Biochemist: The target is large ribosomal subunit protein eL33 from Thermoprotei.

Target sequence: MSEQQTKHIRGVIMGYRRGSNTQYNNQVLVKVFIEPKLVGTLVGAKVIASDRYGNVYRGKIIRIHSFNKSIAVVVFKPNIPGQMIGQLVTIIPRR

Starting nanobody, numbered sequentially along the chain: QVQLQESGGGLVQAGGSLRLSCAASGIGGRNYAMAWYRQTPGKQRERIAIIVDEELIFYVDSVKGRFTISRDDAKNTMYLQMNSLIPEDTAVYYCNLELYSRYTSTNFWGRGTQVTVSS

Co-folded model of the target and the binder:
Amino acid sequence: MSEQQTKHIRGVIMGYRRGSNTQYNNQVLVKVFIEPKLVGTLVGAKVIASDRYGNVYRGKIIRIHSFNKSIAVVVFKPNIPGQMIGQLVTIIPRR
Amino acid sequence: QVQLQESGGGLVQAGGSLRLSCAASGIGGRNYAMAWYRQTPGKQRERIAIIVDEELIFYVDSVKGRFTISRDDAKNTMYLQMNSLIPEDTAVYYCNLELYSRYTSTNFWGRGTQVTVSS
């Protein structure tokens, strides 16, 4: 039972993803606190956010929005409410 | 080794202003996020502001409109301009730096600077 090394990266919720004429309400932009050259390794990583009431939102990085700025697209279930913008998240890389 | 040095704390009358600074060394060209936390005795440390770049800034409601966080990347220094201070702002203010990491979040903390707001 050696615990496998748990790796945590932090990030901050930036807002909802938008296309030219489309807002993707289930997709959220997260600024990831990792060096830009490494952000691509996080596709598939789990994302955990909590609000001030103790509700837990769980998500997964589905793609990288900007490699140069370390911005990932995350799908959360349940969907993140707007007041979660600016909240910190924990990112758990895939094993 | 990353080191953080806070300055600018002190005693100020209500309604006054202070500017806190946090200088970071040992970064070695790596990227990072910075935040200000504060703590009163008997309470948990609270993050009051975070800055990731000059454009991505968030505040808690209790300080919005009164405090302004900024950073100077050339000097690896973060600032907190604190205006319209009230006695409830009395706390130890800590600089926090989250160094970008491949596999683990690495947090560094300053030693704290006392801010005391008298009525």

Structural biologist: All the structures and outcomes here are computed predictions, untested by experiment.

Biochemist: What happens with I50V and F58L in the nanobody's CDR2?

Structural biologist: Predicted binding is greatly reduced, so the starting design remains the parent. F58 rests on target V12, I85 and G86, while I50 only grazes target F33 and L88. The mutant cannot be placed reliably on the target. Smaller side chains may leave this nonpolar surface poorly covered, but either change could be responsible.

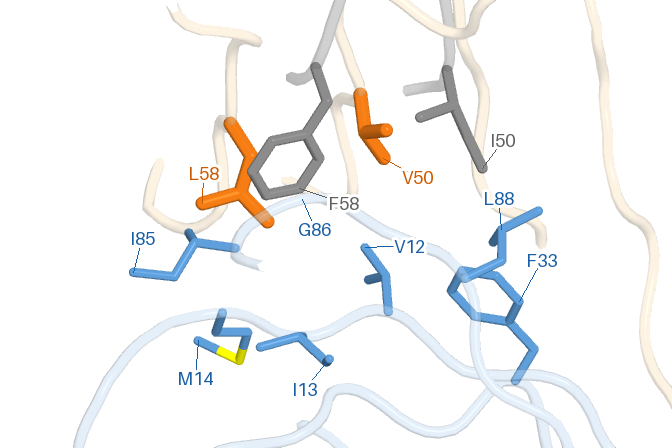
F58L and I50V, with old side chains in gray and new in orange, beside target V12, F33, I85, G86 and L88 in blue. Throughout, dashed lines are the polar contacts of just the one model drawn; the description keeps to bonds found in a majority of the models.

Biochemist: What about Y103L in CDR3?

Structural biologist: This mutant is predicted to bind more tightly and becomes the parent. The tyrosine brushes target K7, whereas the leucine brushes target I9. Such faint contacts don't explain the gain.

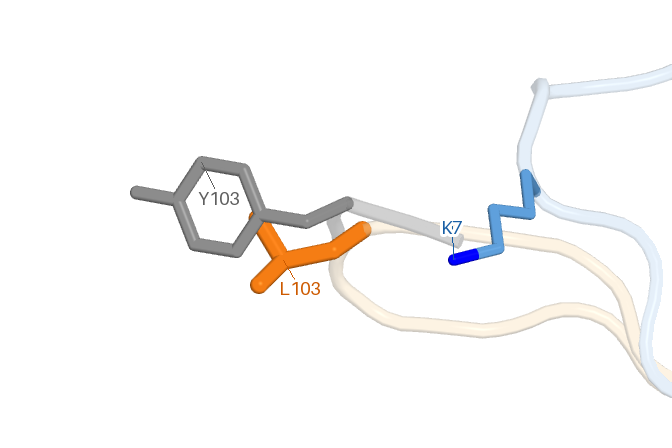
Y103L shown with target K7.

Biochemist: And N31K in CDR1 with S105T in CDR3?

Structural biologist: Predicted binding is improved, and both changes carry forward. S105 only skims the target, but T105 pairs its backbone with target H8, packs against I9, R10 and F33, and hydrogen-bonds to the backbone of the last two. Binder position 31 trades a light touch on target E35 for one on P36. Binder R47 also gains a hydrogen bond to target Q87, and L103 settles onto target L38. Threonine suits extended strands, which may help, though its effect isn't isolated.

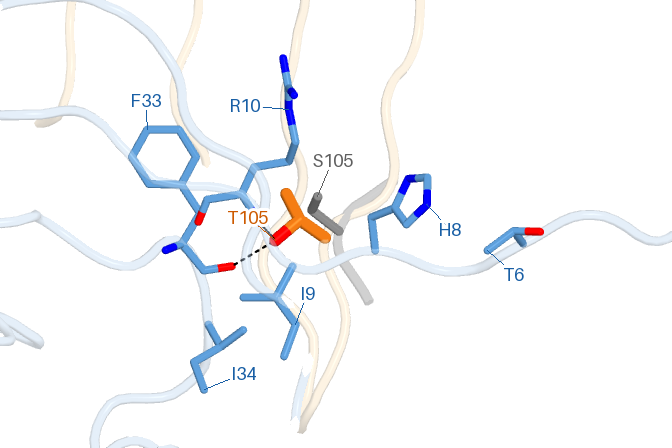
S105T among target H8, I9, R10 and F33.

Biochemist: How do A33G, F58M and R102T fare together?

Structural biologist: They are strongly disfavored by the calculation and are dropped. In the parent, A33 sits against target F33, F58 against V12 and G86, and R102 against L38. The mutant has no dependable binding arrangement, perhaps because packing is trimmed in all three loops at once.

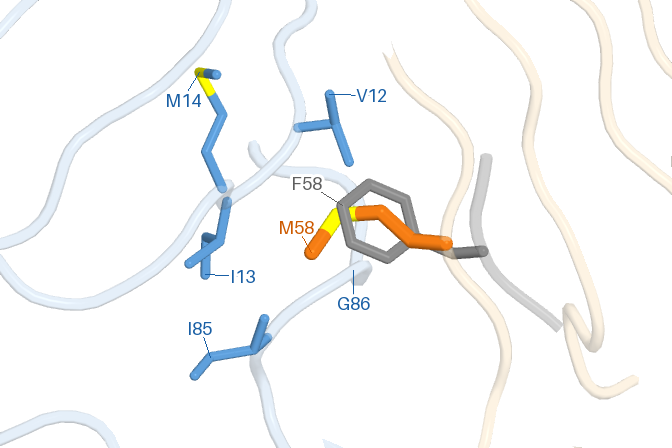
F58M beside target V12, I85 and G86.

Biochemist: What does Y100P in CDR3 do alone?

Structural biologist: It is predicted to destabilize the complex severely, so Y100 stays. Proline still contacts target F33 and I34, as tyrosine does, while binder R47 loses its hydrogen bond to target Q87. The aromatic ring may fit better, or proline may constrain the loop unfavorably.

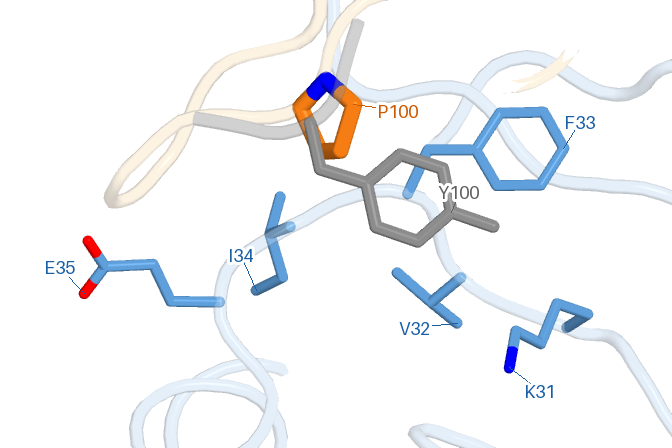
Y100P with target F33 and I34.

Biochemist: Suppose the changes are A33S, Y100L and L103D?

Structural biologist: Predicted binding is sharply reduced, and the parent stands. The original residues all meet hydrophobic target groups: A33 meets F33, Y100 meets F33 and I34, and L103 meets L38. No trustworthy placement emerges for the mutant. Putting a charge beside that surface could be costly, as could losing the ring.

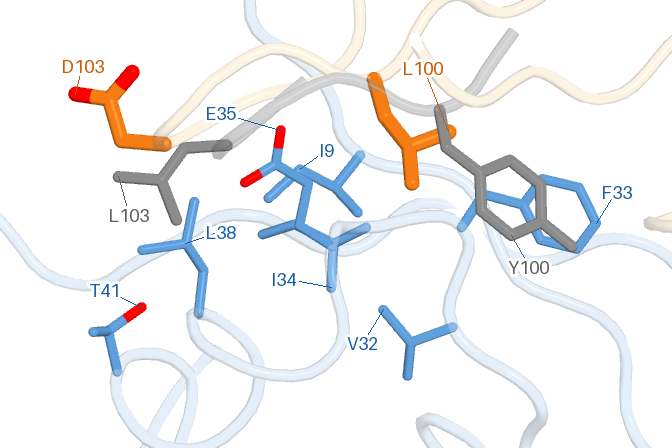
Y100L and L103D near target F33, I34 and L38.

Biochemist: What about T104L in CDR3?

Structural biologist: Predicted binding is essentially unchanged, and T104 is retained. Leucine keeps the packing against target K7 but has no hydroxyl to preserve the hydrogen bond to the target H8 backbone. Binder L103 gains contact with target I9, which may compensate.

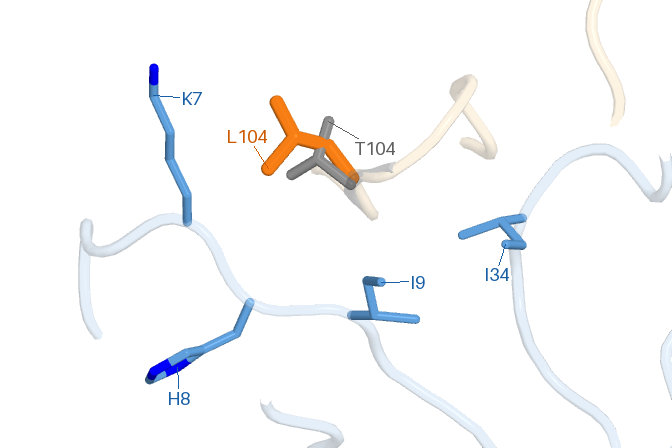
T104L alongside target K7, H8 and I9.

Biochemist: And R102G, L103Y and N107E, all in CDR3?

Structural biologist: Together they are predicted to stabilize the complex, making this the new parent. Glycine gives up most of the arginine's contact with target L38. Where L103 packs only against L38, the restored tyrosine nestles among target I9, I34, L38, T41 and L42 and hydrogen-bonds to T41. N107 has no lasting partner, but E107 forms a salt bridge with target K7 and pairs its backbone with target Q5.

Nearby, binder T105 switches backbone partner from target H8 to K7, and F108 reaches target Q4, although hydrogen bonds to target E35 and G86 disappear. Glycine may let the tyrosine seat itself as it does not in the starting design, but the gain belongs to the trio.

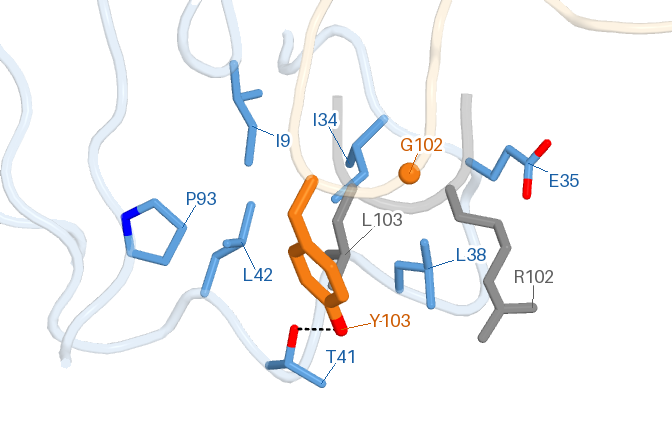
L103Y and R102G with target I9, I34, L38, T41 and L42.

Biochemist: What comes of D53L, T105H and E107T?

Structural biologist: That mutant is predicted to bind far more weakly and is set aside. Salt bridges vanish between binder D53 and target K31 and between binder E107 and target K7. The backbone partners of positions 105 and 107 also slip from target K7 and Q5 to T6 and Q4. Both the lost charge pairing and the shifted strand may contribute.

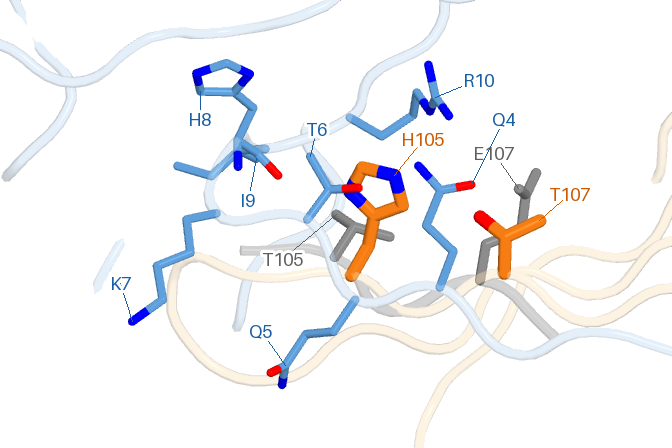
T105H and E107T along target Q4 through R10.

Biochemist: How does Y100R compare with the parent?

Structural biologist: It is heavily disfavored by the calculation, so tyrosine remains. Arginine keeps contact with target F33 and I34 and even adds a hydrogen bond to the I34 backbone, but binder T105 loses its bond to the target R10 backbone. A flexible, charged chain probably suits this hydrophobic spot less well than a ring.

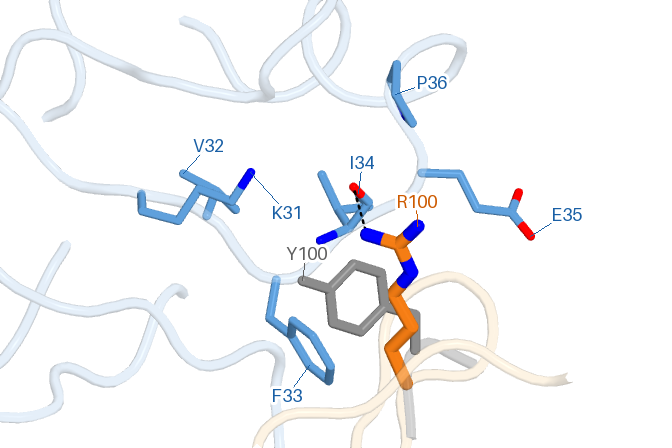
Y100R beside target F33, I34 and E35.

Biochemist: What about E55P and F58S in CDR2?

Structural biologist: Predicted binding is much reduced, and neither is kept. E55 has only a glancing contact with target K69, which proline loses. F58 covers target V12, I85 and G86, whereas serine scarcely reaches G86. The lost aromatic packing is a plausible cause, though proline could also disturb the loop.

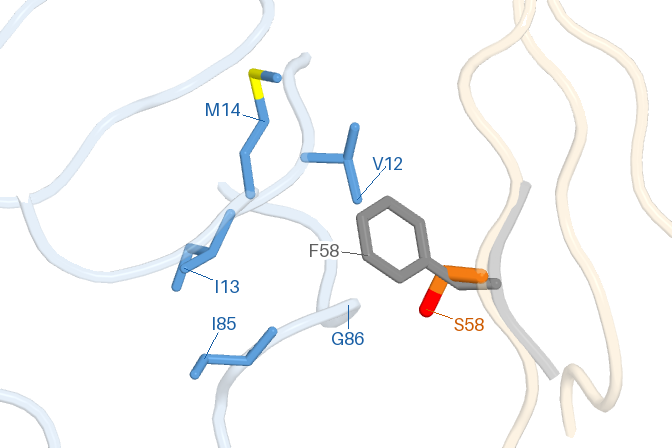
F58S with target V12, I85 and G86.

Biochemist: And L56Y in CDR2 with F108Y in CDR3?

Structural biologist: Predicted binding is about unchanged, so the parent is retained. Each tyrosine keeps its predecessor's target partners: M14 and K31 for position 56, and Q4 for 108. Binder E55 gains a salt bridge to target K69 and F58 reaches target M14, without clear net benefit.

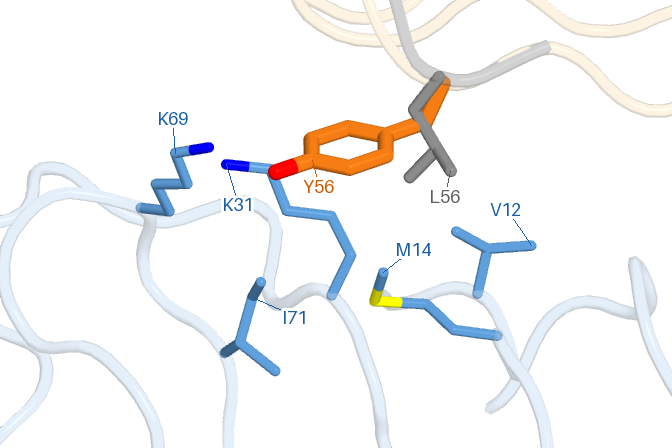
L56Y near target M14, K31 and K69.

Biochemist: What is the effect of F58H with E107P?

Structural biologist: The pair is predicted to destabilize the complex and is not adopted. Histidine stays on target I85 and G86 and hydrogen-bonds to the I85 backbone, but loses V12. Proline, lacking both a charge and a backbone NH, gives up the salt bridge to target K7 and the pairing with Q5. Binder E98 also loses its salt bridge to target R10. Either change could account for the decline.

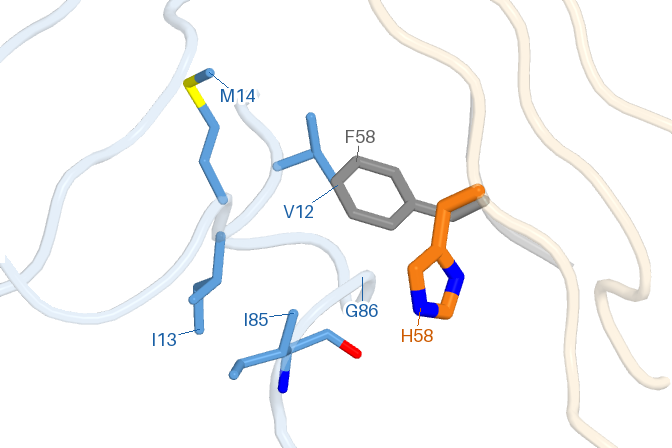
F58H next to target V12, I85 and G86.

Biochemist: How about Y100V, T105Q and F108N?

Structural biologist: This mutant is predicted to bind much more weakly, leaving the parent in place. Valine still meets target F33 and I34. Q105 keeps its backbone pairing with target K7 but exchanges R10 for I9 and F33, and N108 lets go of target Q4. Binder Y103 also loses packing with target I9 and T41, and D53 its salt bridge, suggesting that the disturbance spreads.

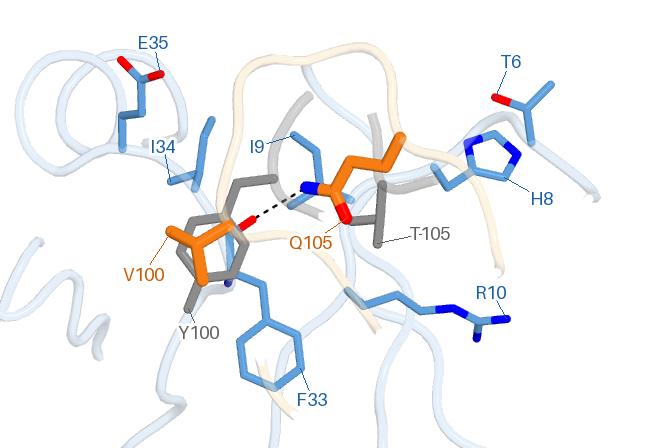
T105Q and Y100V among target I9, R10, F33 and I34.

Biochemist: What do E98P and T104A do in CDR3?

Structural biologist: They are predicted to destabilize the complex greatly and are discarded. Proline retains contact with target F33 but loses the glutamate's packing and salt bridge with target R10. T104 rests on target T6, whereas alanine only skims that strand. Binder E107 picks up a salt bridge to R10, apparently without making up the loss.

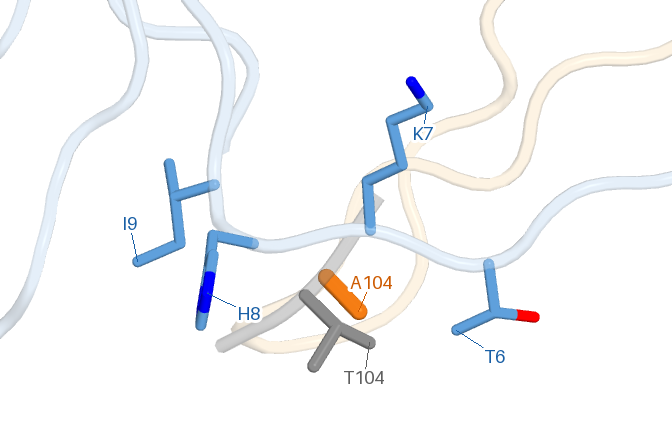
T104A beside target T6, K7, H8 and I9.

Biochemist: And D53I, Y100F and Y103D?

Structural biologist: Predicted binding is reduced by a wide margin, so none carries forward. Isoleucine loses the salt bridge to target K31, and phenylalanine holds target F33 but not I34. D103 hardly engages the hydrophobic patch around target I9, I34 and L38 that tyrosine fills. A short, charged side chain seems ill suited there, though the three effects can't be separated.

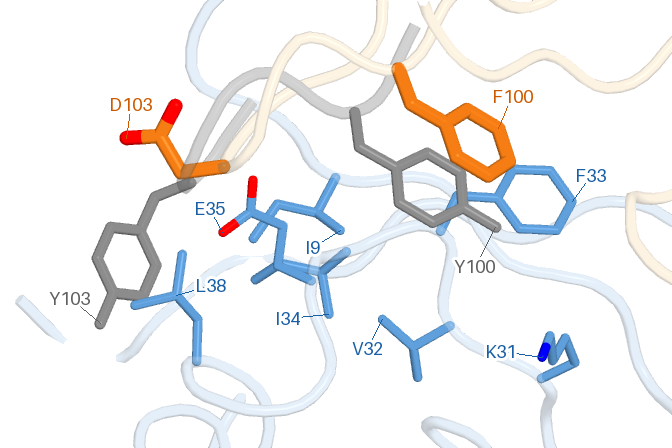
Y103D and Y100F with target I9, F33, I34 and L38.

Biochemist: What does G102K do by itself?

Structural biologist: It is disfavored by the calculation, and glycine stays. Lysine packs against target L38, which glycine only brushes, and binder T105 gains contacts, but Y103 loses its packing with target I9 and I34. This supports the inference that a long side chain at 102 hinders the seating of the tyrosine.

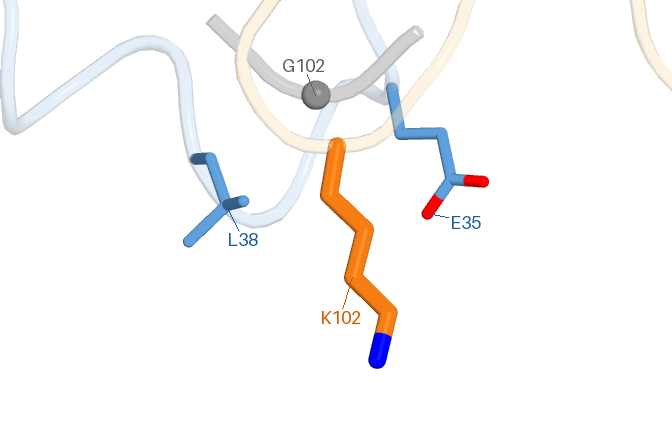
G102K near target E35 and L38.

Biochemist: Which design is best overall?

Structural biologist: The one carrying N31K, R102G, S105T and N107E, with position 103 back to tyrosine. It is predicted to bind far more tightly than the starting nanobody, and its interface is modelled with confidence.

Its sequence is: QVQLQESGGGLVQAGGSLRLSCAASGIGGRKYAMAWYRQTPGKQRERIAIIVDEELIFYVDSVKGRFTISRDDAKNTMYLQMNSLIPEDTAVYYCNLELYSGYTTTEFWGRGTQVTVSS

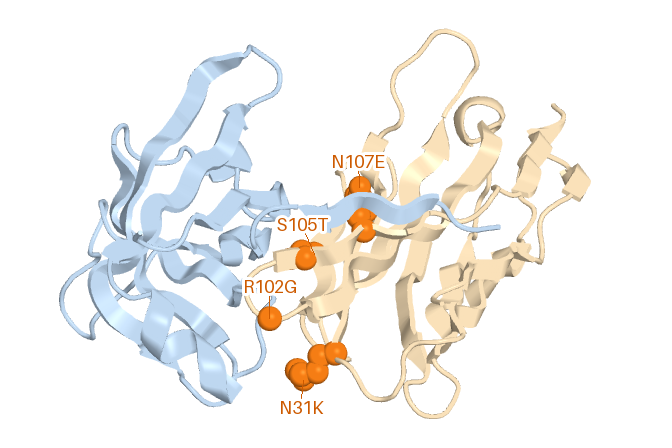
The whole final complex, with the target in pale blue, the binder in pale orange and side chains that differ from the start as orange spheres.

Biochemist: So what does this target want from a binder?

Structural biologist: The predictions favor a CDR3 that pairs its backbone with the target's N-terminal strand, with threonine at 105 and glutamate at 107. They also favor aromatic cover for hydrophobic patches: binder F58 on target V12 and I85, Y100 on F33 and I34, and Y103 among I9, I34, L38 and L42, with glycine beside it at 102. Acidic binder residues D53, E98 and E107 complement target K31, R10 and K7, respectively.

Leucine at binder position 104, or tyrosines at 56 and 108 together, appear tolerated. The calculation argues against proline or arginine at 100 and lysine at 102. On the less direct evidence of combined changes, it also disfavors replacing F58, putting aspartate at 103 and removing the acidic side chains that form those salt bridges.